User: My target is the bacterial general stress protein 16U, and I have a 69-residue minibinder for it.

Target: MAINLNKGDRFDLSKGLSKVGVGLGWEPNEGESQFDFDLDASAFMVGANKKLPQDEFFVFYNNQKSPDGAVESSGDDRTGGSSDGDDETLTVDLSKVDRRVEEIIFTVTIHDSEKHKQNFGQVRDSFIRIYNALTGEEIAKYELNEDFSVETAIEFGRLYRNGGQWKFEAMGIGYRGGLQFFVNKYA

Starting binder: MSERDRMDAARLFVVARYLGDEERFEAVTEKYGMSEEEAEEFLEENEGLIELMARNELKREAEREERRR

The two are predicted to dock like this:
Amino acid sequence: MAINLNKGDRFDLSKGLSKVGVGLGWEPNEGESQFDFDLDASAFMVGANKKLPQDEFFVFYNNQKSPDGAVESSGDDRTGGSSDGDDETLTVDLSKVDRRVEEIIFTVTIHDSEKHKQNFGQVRDSFIRIYNALTGEEIAKYELNEDFSVETAIEFGRLYRNGGQWKFEAMGIGYRGGLQFFVNKYA
Amino acid sequence: MSERDRMDAARLFVVARYLGDEERFEAVTEKYGMSEEEAEEFLEENEGLIELMARNELKREAEREERRR
């Protein structure tokens, strides 16, 4: 059974789990905005100092695979409302994560949010799901829709090392800004 | 033009500037219809991200050239 996460919840990944999927989904615009929502998921792979070991450990639409091969983005899909449930996905092969990386921080931003006057308070039924990427089994789900109002950028969760194992935290921390904000923070 | 198209143009102008590659400047202008001056304004707002993308591109190109040699 999948775990329903609240902001700040943490859980251990099973010892046998090697490939983790992180899926982002949201409902199509139903009149909350003049334009469709185009959400982008990204990952920052950071060391103990909370910084990328090198630029390429920032995985996003312009750099879809980390240098260690561990983190991979599904690509730039600018259409929401996928019938598959997830509109954007990232995968992590935990066995390949570079030793310098202590955390993988997952973020979501709204493309053209300033131009379209969009924020996460307008995005309905948005969620993050954590799944076994080999089997497709859903492990956990975090529904984002109650946590935000005016924010345009979110750190929704992280994978982190603890005691020789990987854990996940549902962060749910929102900001005003975009990818430039996170680059300033982690690069 | 979308934000991503402007990001792409600005990134490619930065790459072309670093390499001193006039043909690349011309190609970017033709493809995006965006001058280097237009890209500079956008760059000032997004400098960290655009420079990061340009550095990634330059590294990928250098690696491709080494493999071909």

What is the site like?

Expert: It has a hydrophobic patch, target Phe58, Phe60 and Val183, bordered by target Asp55, Glu56, Asn62 and Gln180. The binder's fourth helix lies across it, while the first helix reaches an acidic area around target Asp40 and Asp112. All the structures, and every gain, loss or lack of change discussed here, are computed estimates rather than measurements.

User: What does Leu52→Tyr + Met53→Tyr + Arg55→Asn + Arg60→Thr do to the binder?

Expert: All sit in the fourth helix. Leu52 and Met53 cover target Phe60 and its neighbors, Arg55 forms a salt bridge with target Asp55, and Arg60 grazes target Asn62 and Asn63. The mutant is predicted to be severely damaging and cannot be placed reliably. Crowding by the tyrosines and loss of the charge pair may both contribute.

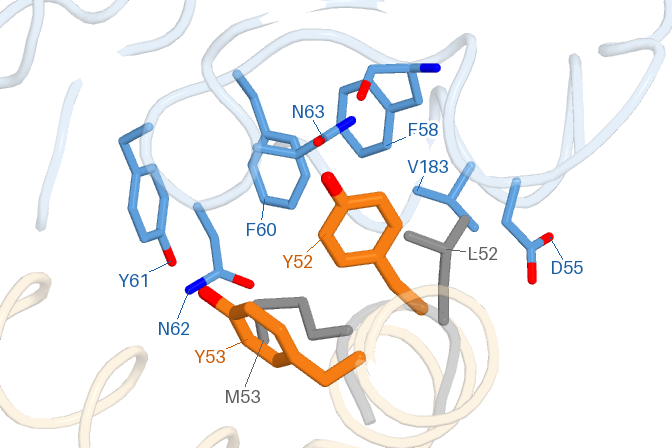
Leu52→Tyr + Met53→Tyr overlaid on the earlier pose, with old side chains gray, new ones orange, and target residues, including Phe58 and Phe60, blue. Here and below, any dashes link polar atoms that lie close in one sampled model; the text counts only contacts that most of the models share.

User: And Arg4→Val + Leu52→Tyr + Asn56→Arg?

Expert: Arg4, in the first helix, pairs with target Asp40 and Asp76. Leu52 rests on the patch, and Asn56 skims its rim. These swaps are expected to hurt badly, leaving no dependable binding geometry. Valine cannot form salt bridges, and tyrosine may again be too large.

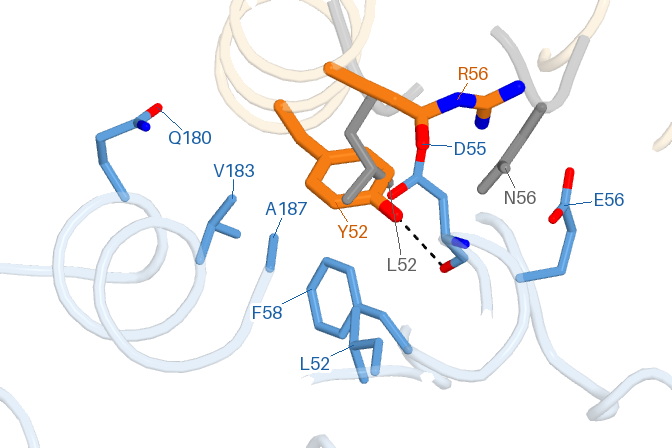
Leu52→Tyr + Asn56→Arg near target Asp55, Glu56 and Phe58.

User: What about Glu45→Gln?

Expert: Glu45, in the third helix, only brushes target Gln180. The swap is predicted to be tolerated, with no real gain, so the start remains the working design. Glutamine makes the same faint contact, suggesting the charge matters little.

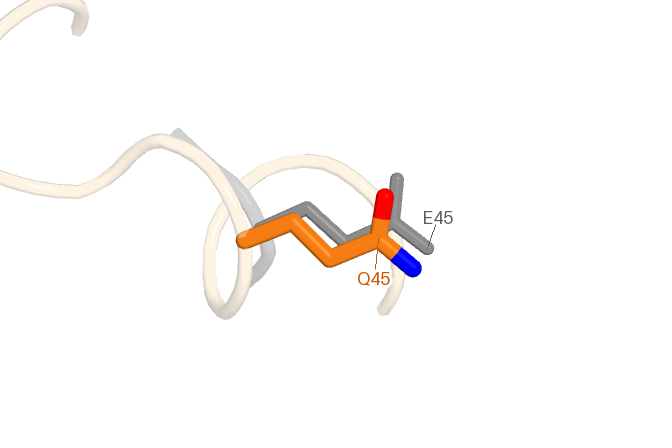
Glu45→Gln, with no target residue near enough to draw.

User: How does Ser2→Ala + Glu3→Gln + Arg4→Tyr + Glu45→Asp fare?

Expert: Ser2 and Glu45 are peripheral, Glu3 hydrogen-bonds to the backbone of target Asp112, and Arg4 holds its salt bridges. By the model, this mutant is far less likely to bind, and its placement is uncertain. Removing a positive charge from an acidic area is a plausible cause, though not isolated.

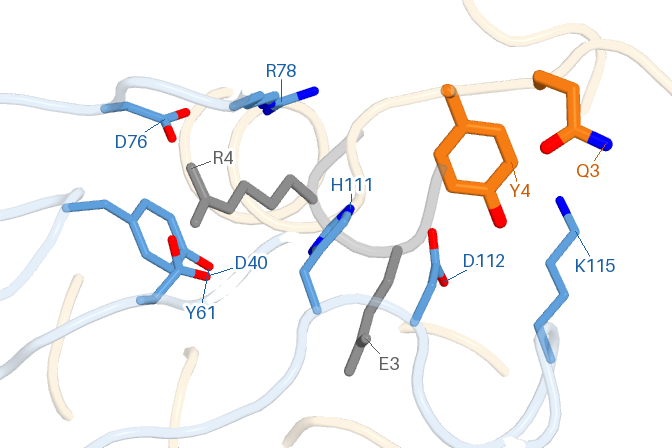
Glu3→Gln + Arg4→Tyr overlaid on the earlier pose, near target Asp40, Asp76 and Asp112.

User: And Glu3→His + Met53→Gly + Asn56→Ser?

Expert: Glu3 meets target Asp112, Met53 lies against target Phe60 and Asn62, and Asn56 skims the rim. The combination is computed to be highly unfavorable. No trustworthy complex emerges, perhaps because glycine both removes packing and loosens the helix.

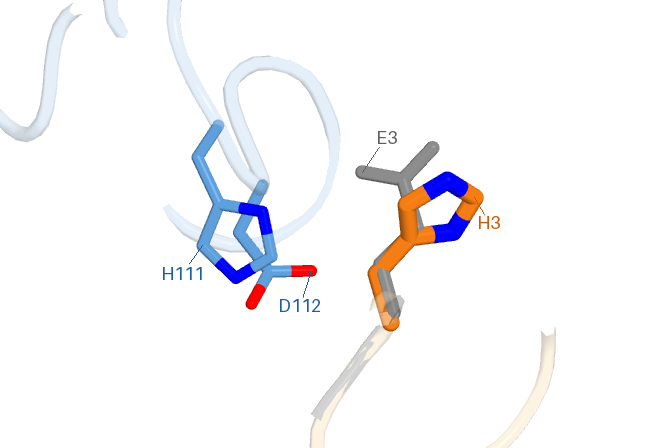
Glu3→His overlaid on the earlier pose, beside target His111 and Asp112.

User: What about Tyr18→Glu + Val28→Thr + Gly48→Ala + Asn56→Ile?

Expert: Tyr18 and Val28 lack steady target contacts. Gly48 bonds through its backbone to target Gln180, and Asn56 grazes target Asp55, Glu56 and Asn63. This set is expected to help and becomes the working design. Ile56 now presses against those rim residues, Ala48 adds packing against target Gln180, and Arg60 bonds to target Asn63, although Leu49 leaves target Phe60. Fuller packing and a steadier helix may explain the gain, but no swap can be credited alone.

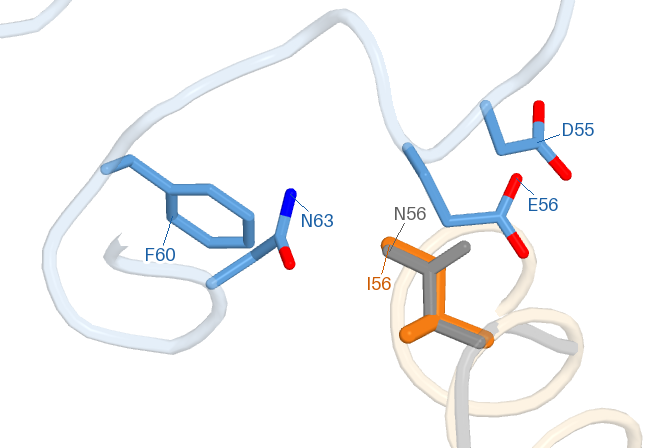
Asn56→Ile among target Asp55, Glu56, Phe60 and Asn63.

User: What does Met53→Pro do?

Expert: Met53 still touches target Phe60 and Asn62. Proline is predicted to diminish binding sharply. It keeps only the phenylalanine contact, and binder Lys59 loses its packing against target Glu56. Lacking a backbone amide hydrogen, proline probably distorts the helix.

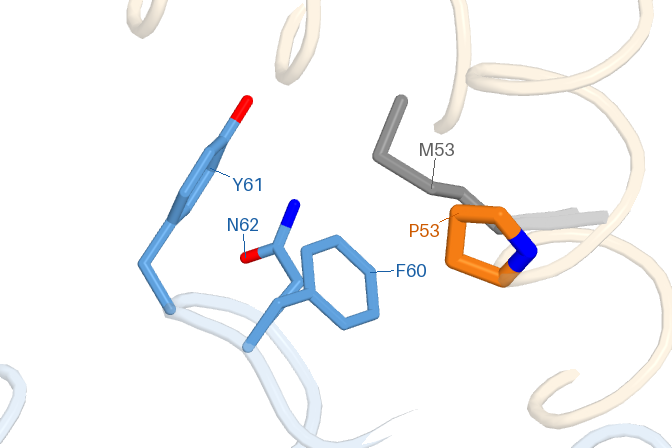
Met53→Pro beside target Phe60, Tyr61 and Asn62.

User: And Leu49→Phe?

Expert: Leu49, early in the fourth helix, touches target Gln180 and bonds to it through the backbone. The swap is computed to be neutral and is not kept. The ring reaches target Phe58, Phe60, Tyr61, Leu179 and Val183, while binder Met53 loses target Asn62. There seems to be room, but extra contacts need not bring an advantage.

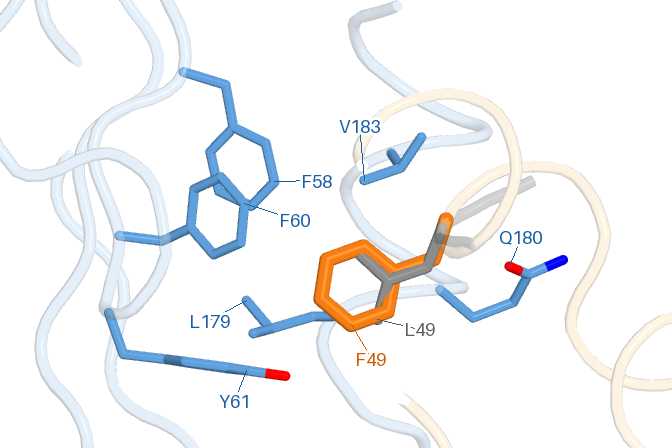
Leu49→Phe among target Phe58, Phe60, Leu179 and Val183.

User: How about Glu3→Ile + Asn46→Asp + Leu52→Phe?

Expert: Glu3 bonds to target Asp112, loop residue Asn46 brushes target Gln180, and Leu52 fits against target Asp55, Phe58 and Phe60. This mutant is expected to hurt greatly, and its position is unresolved. Every aromatic replacement of binder Leu52 so far fares poorly, hinting at limited space, though always alongside other swaps.

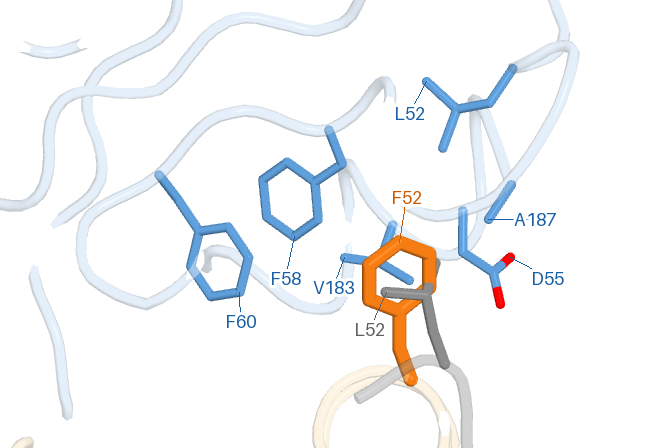
Leu52→Phe near target Asp55, Phe58, Phe60 and Val183.

User: And Ala48→Ser?

Expert: Ala48 sits against target Gln180 and makes a backbone hydrogen bond to it. By the model, the mutant is about as likely to bind, so alanine stays. Serine adds hydrogen bonds to target Gln180 and Asn184, which may merely repay the cost of shedding water.

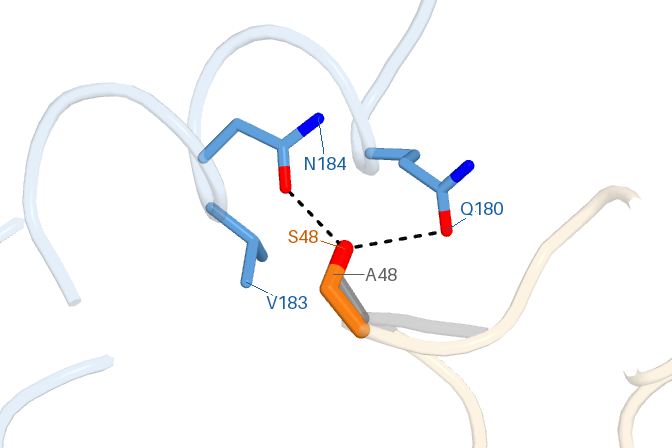
Ala48→Ser beside target Gln180, Val183 and Asn184.

User: What happens with Met7→Tyr + Glu47→Pro + Ile50→Thr?

Expert: Met7 grazes target Tyr61, the Glu47 backbone bonds to target Gln180, and Ile50 has no steady target partner. The set is predicted to be advantageous and is carried forward. The new residues touch little, but binder Ala48 gains target Val183 and binder Leu49 regains target Phe60, while contacts with target Asn63 are lost. Proline often suits a helix's start, so it may help seat the fourth helix.

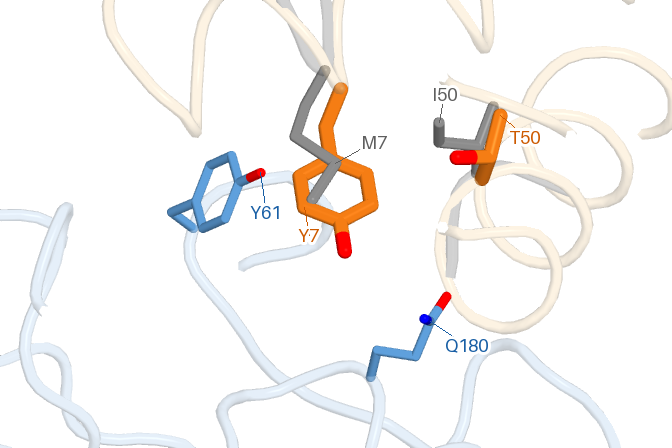
Met7→Tyr + Ile50→Thr, with target Tyr61 and Gln180.

User: And Arg4→Lys + Tyr7→Gln + Ala48→Gly?

Expert: Arg4 pairs with target Asp40, Tyr7 brushes target Tyr61 and Gln180, and Ala48 nestles against target Gln180 and Val183. The result is computed to be strongly unfavorable. Lysine pairs with target Asp76 instead, near the like charge of target Arg78. Glycine hardly reaches the target, and binder Leu49 and Leu52 lose some packing, so both contact areas probably loosen.

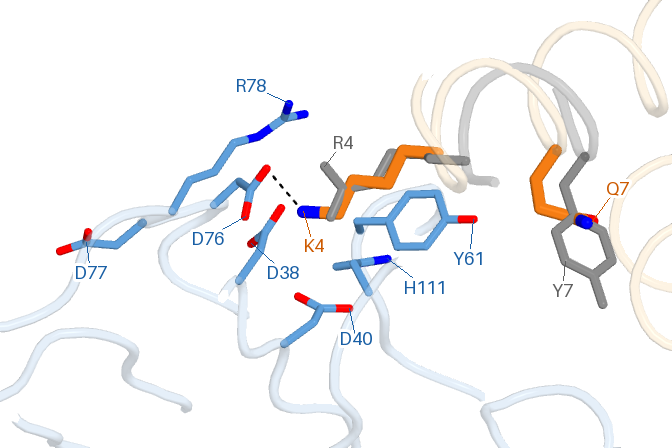
Arg4→Lys + Tyr7→Gln near target Asp40, Tyr61, Asp76 and Arg78.

User: What about Ala48→Phe + Leu49→Arg + Arg55→Lys + Ile56→Glu?

Expert: Ala48 and Leu49 cover target Gln180 and Val183, Arg55 pairs with target Asp55, and Ile56 lies against target Asp55 and Glu56. Binding is predicted to diminish drastically, with no reliable arrangement. Likely problems include arginine on a hydrophobic patch and glutamate facing acids.

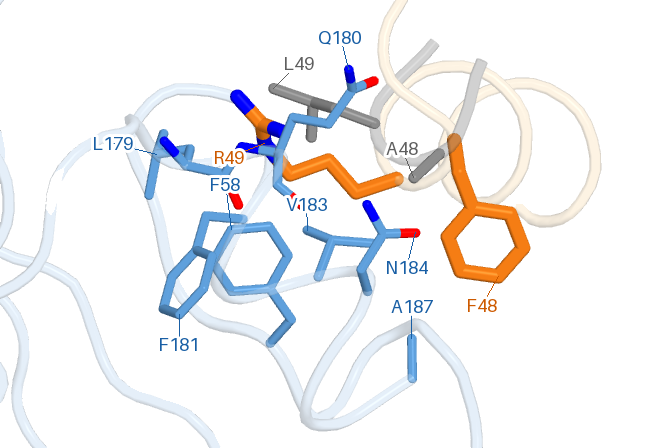
Ala48→Phe + Leu49→Arg overlaid on the earlier pose, near target Phe58, Gln180 and Val183.

User: And Glu3→Gln + Glu45→Ser + Met53→Gln + Arg55→Tyr?

Expert: The old residues engage target Asp112, Gln180, Phe60 and Asp55, respectively. The mutant is predicted to be very damaging, and where it would sit is unclear. A more polar residue over the patch and a missing salt bridge could both matter.

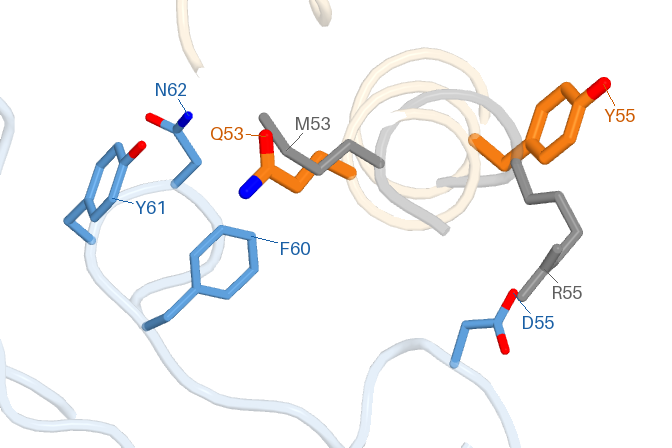
Met53→Gln + Arg55→Tyr near target Asp55, Phe60 and Asn62.

User: What does Arg11→Ala do?

Expert: Arg11, in the first helix, hydrogen-bonds to target Asn62. The swap is predicted to boost binding and joins the working design. Alanine has no steady target contact, but binder Asp8 gains a hydrogen bond to target Tyr61. Removing the long side chain may let the helix settle more comfortably.

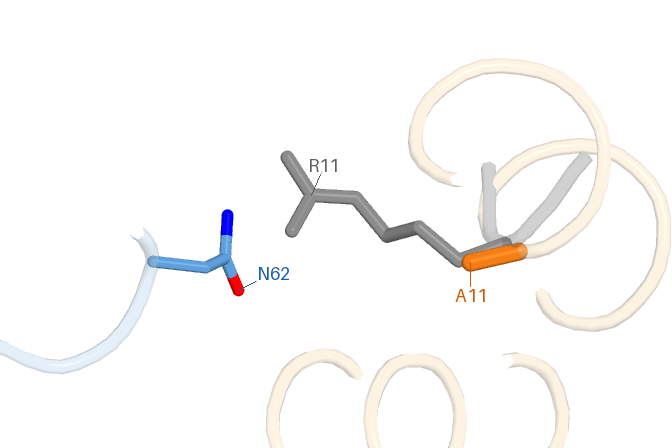
Arg11→Ala beside target Asn62.

User: How about Arg4→Tyr + Met53→Arg + Lys59→Arg + Arg60→Lys?

Expert: Arg4 now pairs with target Asp38 and Asp40, and Lys59 with target Glu56. Met53 covers target Phe60, and Arg60 bonds to the backbone of target Asn62. These swaps are expected to hurt. Tyr4 trades salt bridges for a hydrogen bond to target Asp40, Arg53 leaves target Phe60, and Lys60 loses the backbone bond. Arg59 adds a salt bridge to target Asp55, apparently too little compensation.

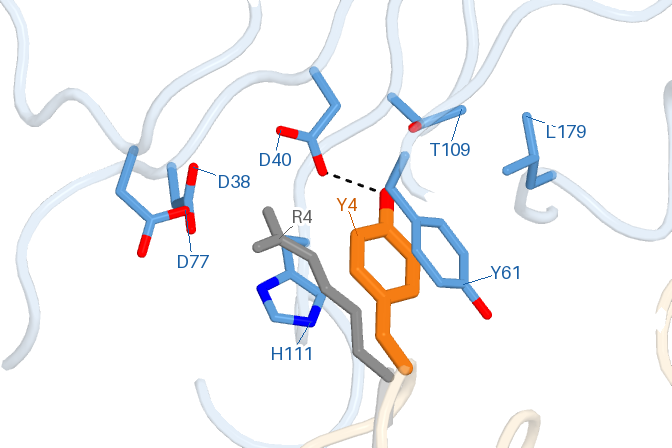
Arg4→Tyr among target Asp38, Asp40, Tyr61 and His111.

User: And Arg4→Lys + Val14→Tyr + Ala48→Gly + Ile56→Leu?

Expert: Arg4 holds those same aspartates, Val14 has no steady target contact, Ala48 meets target Gln180 and Val183, and Ile56 lines the acidic rim. The mutant is less likely to bind, by the model. Lys4 pairs with target Asp40 and Asp77, and Leu56 broadens its contacts, but binder positions 45, 46 and 48 lose their hydrogen bonds to target Gln180. That loosening may reflect the glycine, although lysine could share responsibility.

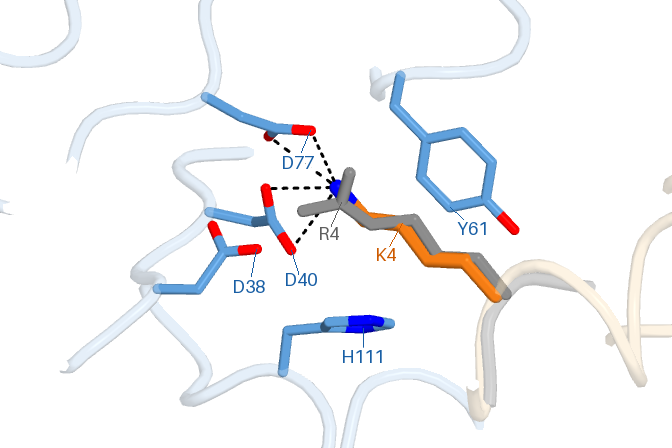
Arg4→Lys among target Asp38, Asp40 and Asp77.

User: Which design comes out best?

Expert: The working design, carrying Met7→Tyr + Arg11→Ala + Tyr18→Glu + Val28→Thr + Glu47→Pro + Gly48→Ala + Ile50→Thr + Asn56→Ile. By the model, it is far more likely to bind than the start, and its interface is confidently predicted.

Final binder: MSERDRYDAAALFVVARELGDEERFEATTEKYGMSEEEAEEFLEENPALTELMARIELKREAEREERRR

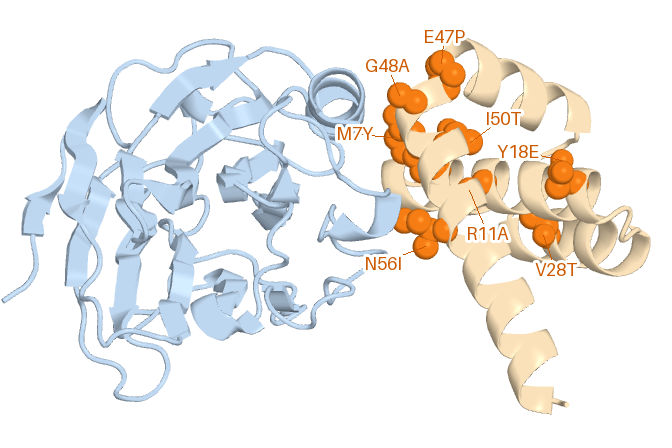
The final complex, with the target pale blue, the binder pale orange, and side chains that differ from the start as orange spheres.

User: What does this target want from a binder?

Expert: The predictions favor a helix laying nonpolar side chains across the patch and its rim: binder Ala48, Leu49, Leu52, Met53 and Ile56. Position 48 also accepts serine, and 49 phenylalanine. They favor positive charges facing the acids, with binder Arg4 at target Asp38 and Asp40, binder Arg55 at target Asp55, and binder Lys59 at target Glu56. Hydrogen bonds to target Gln180, Tyr61 and Asp112 complete the interface, and alanine is preferred to arginine at binder position 11.

The clearest thing to avoid is proline at binder position 53, inside the helix. The predictions also lean against replacing binder Arg4, and against glycine at 48, aromatics at 52, and polar or charged residues at 49 and 53, though those lessons rest on combined swaps.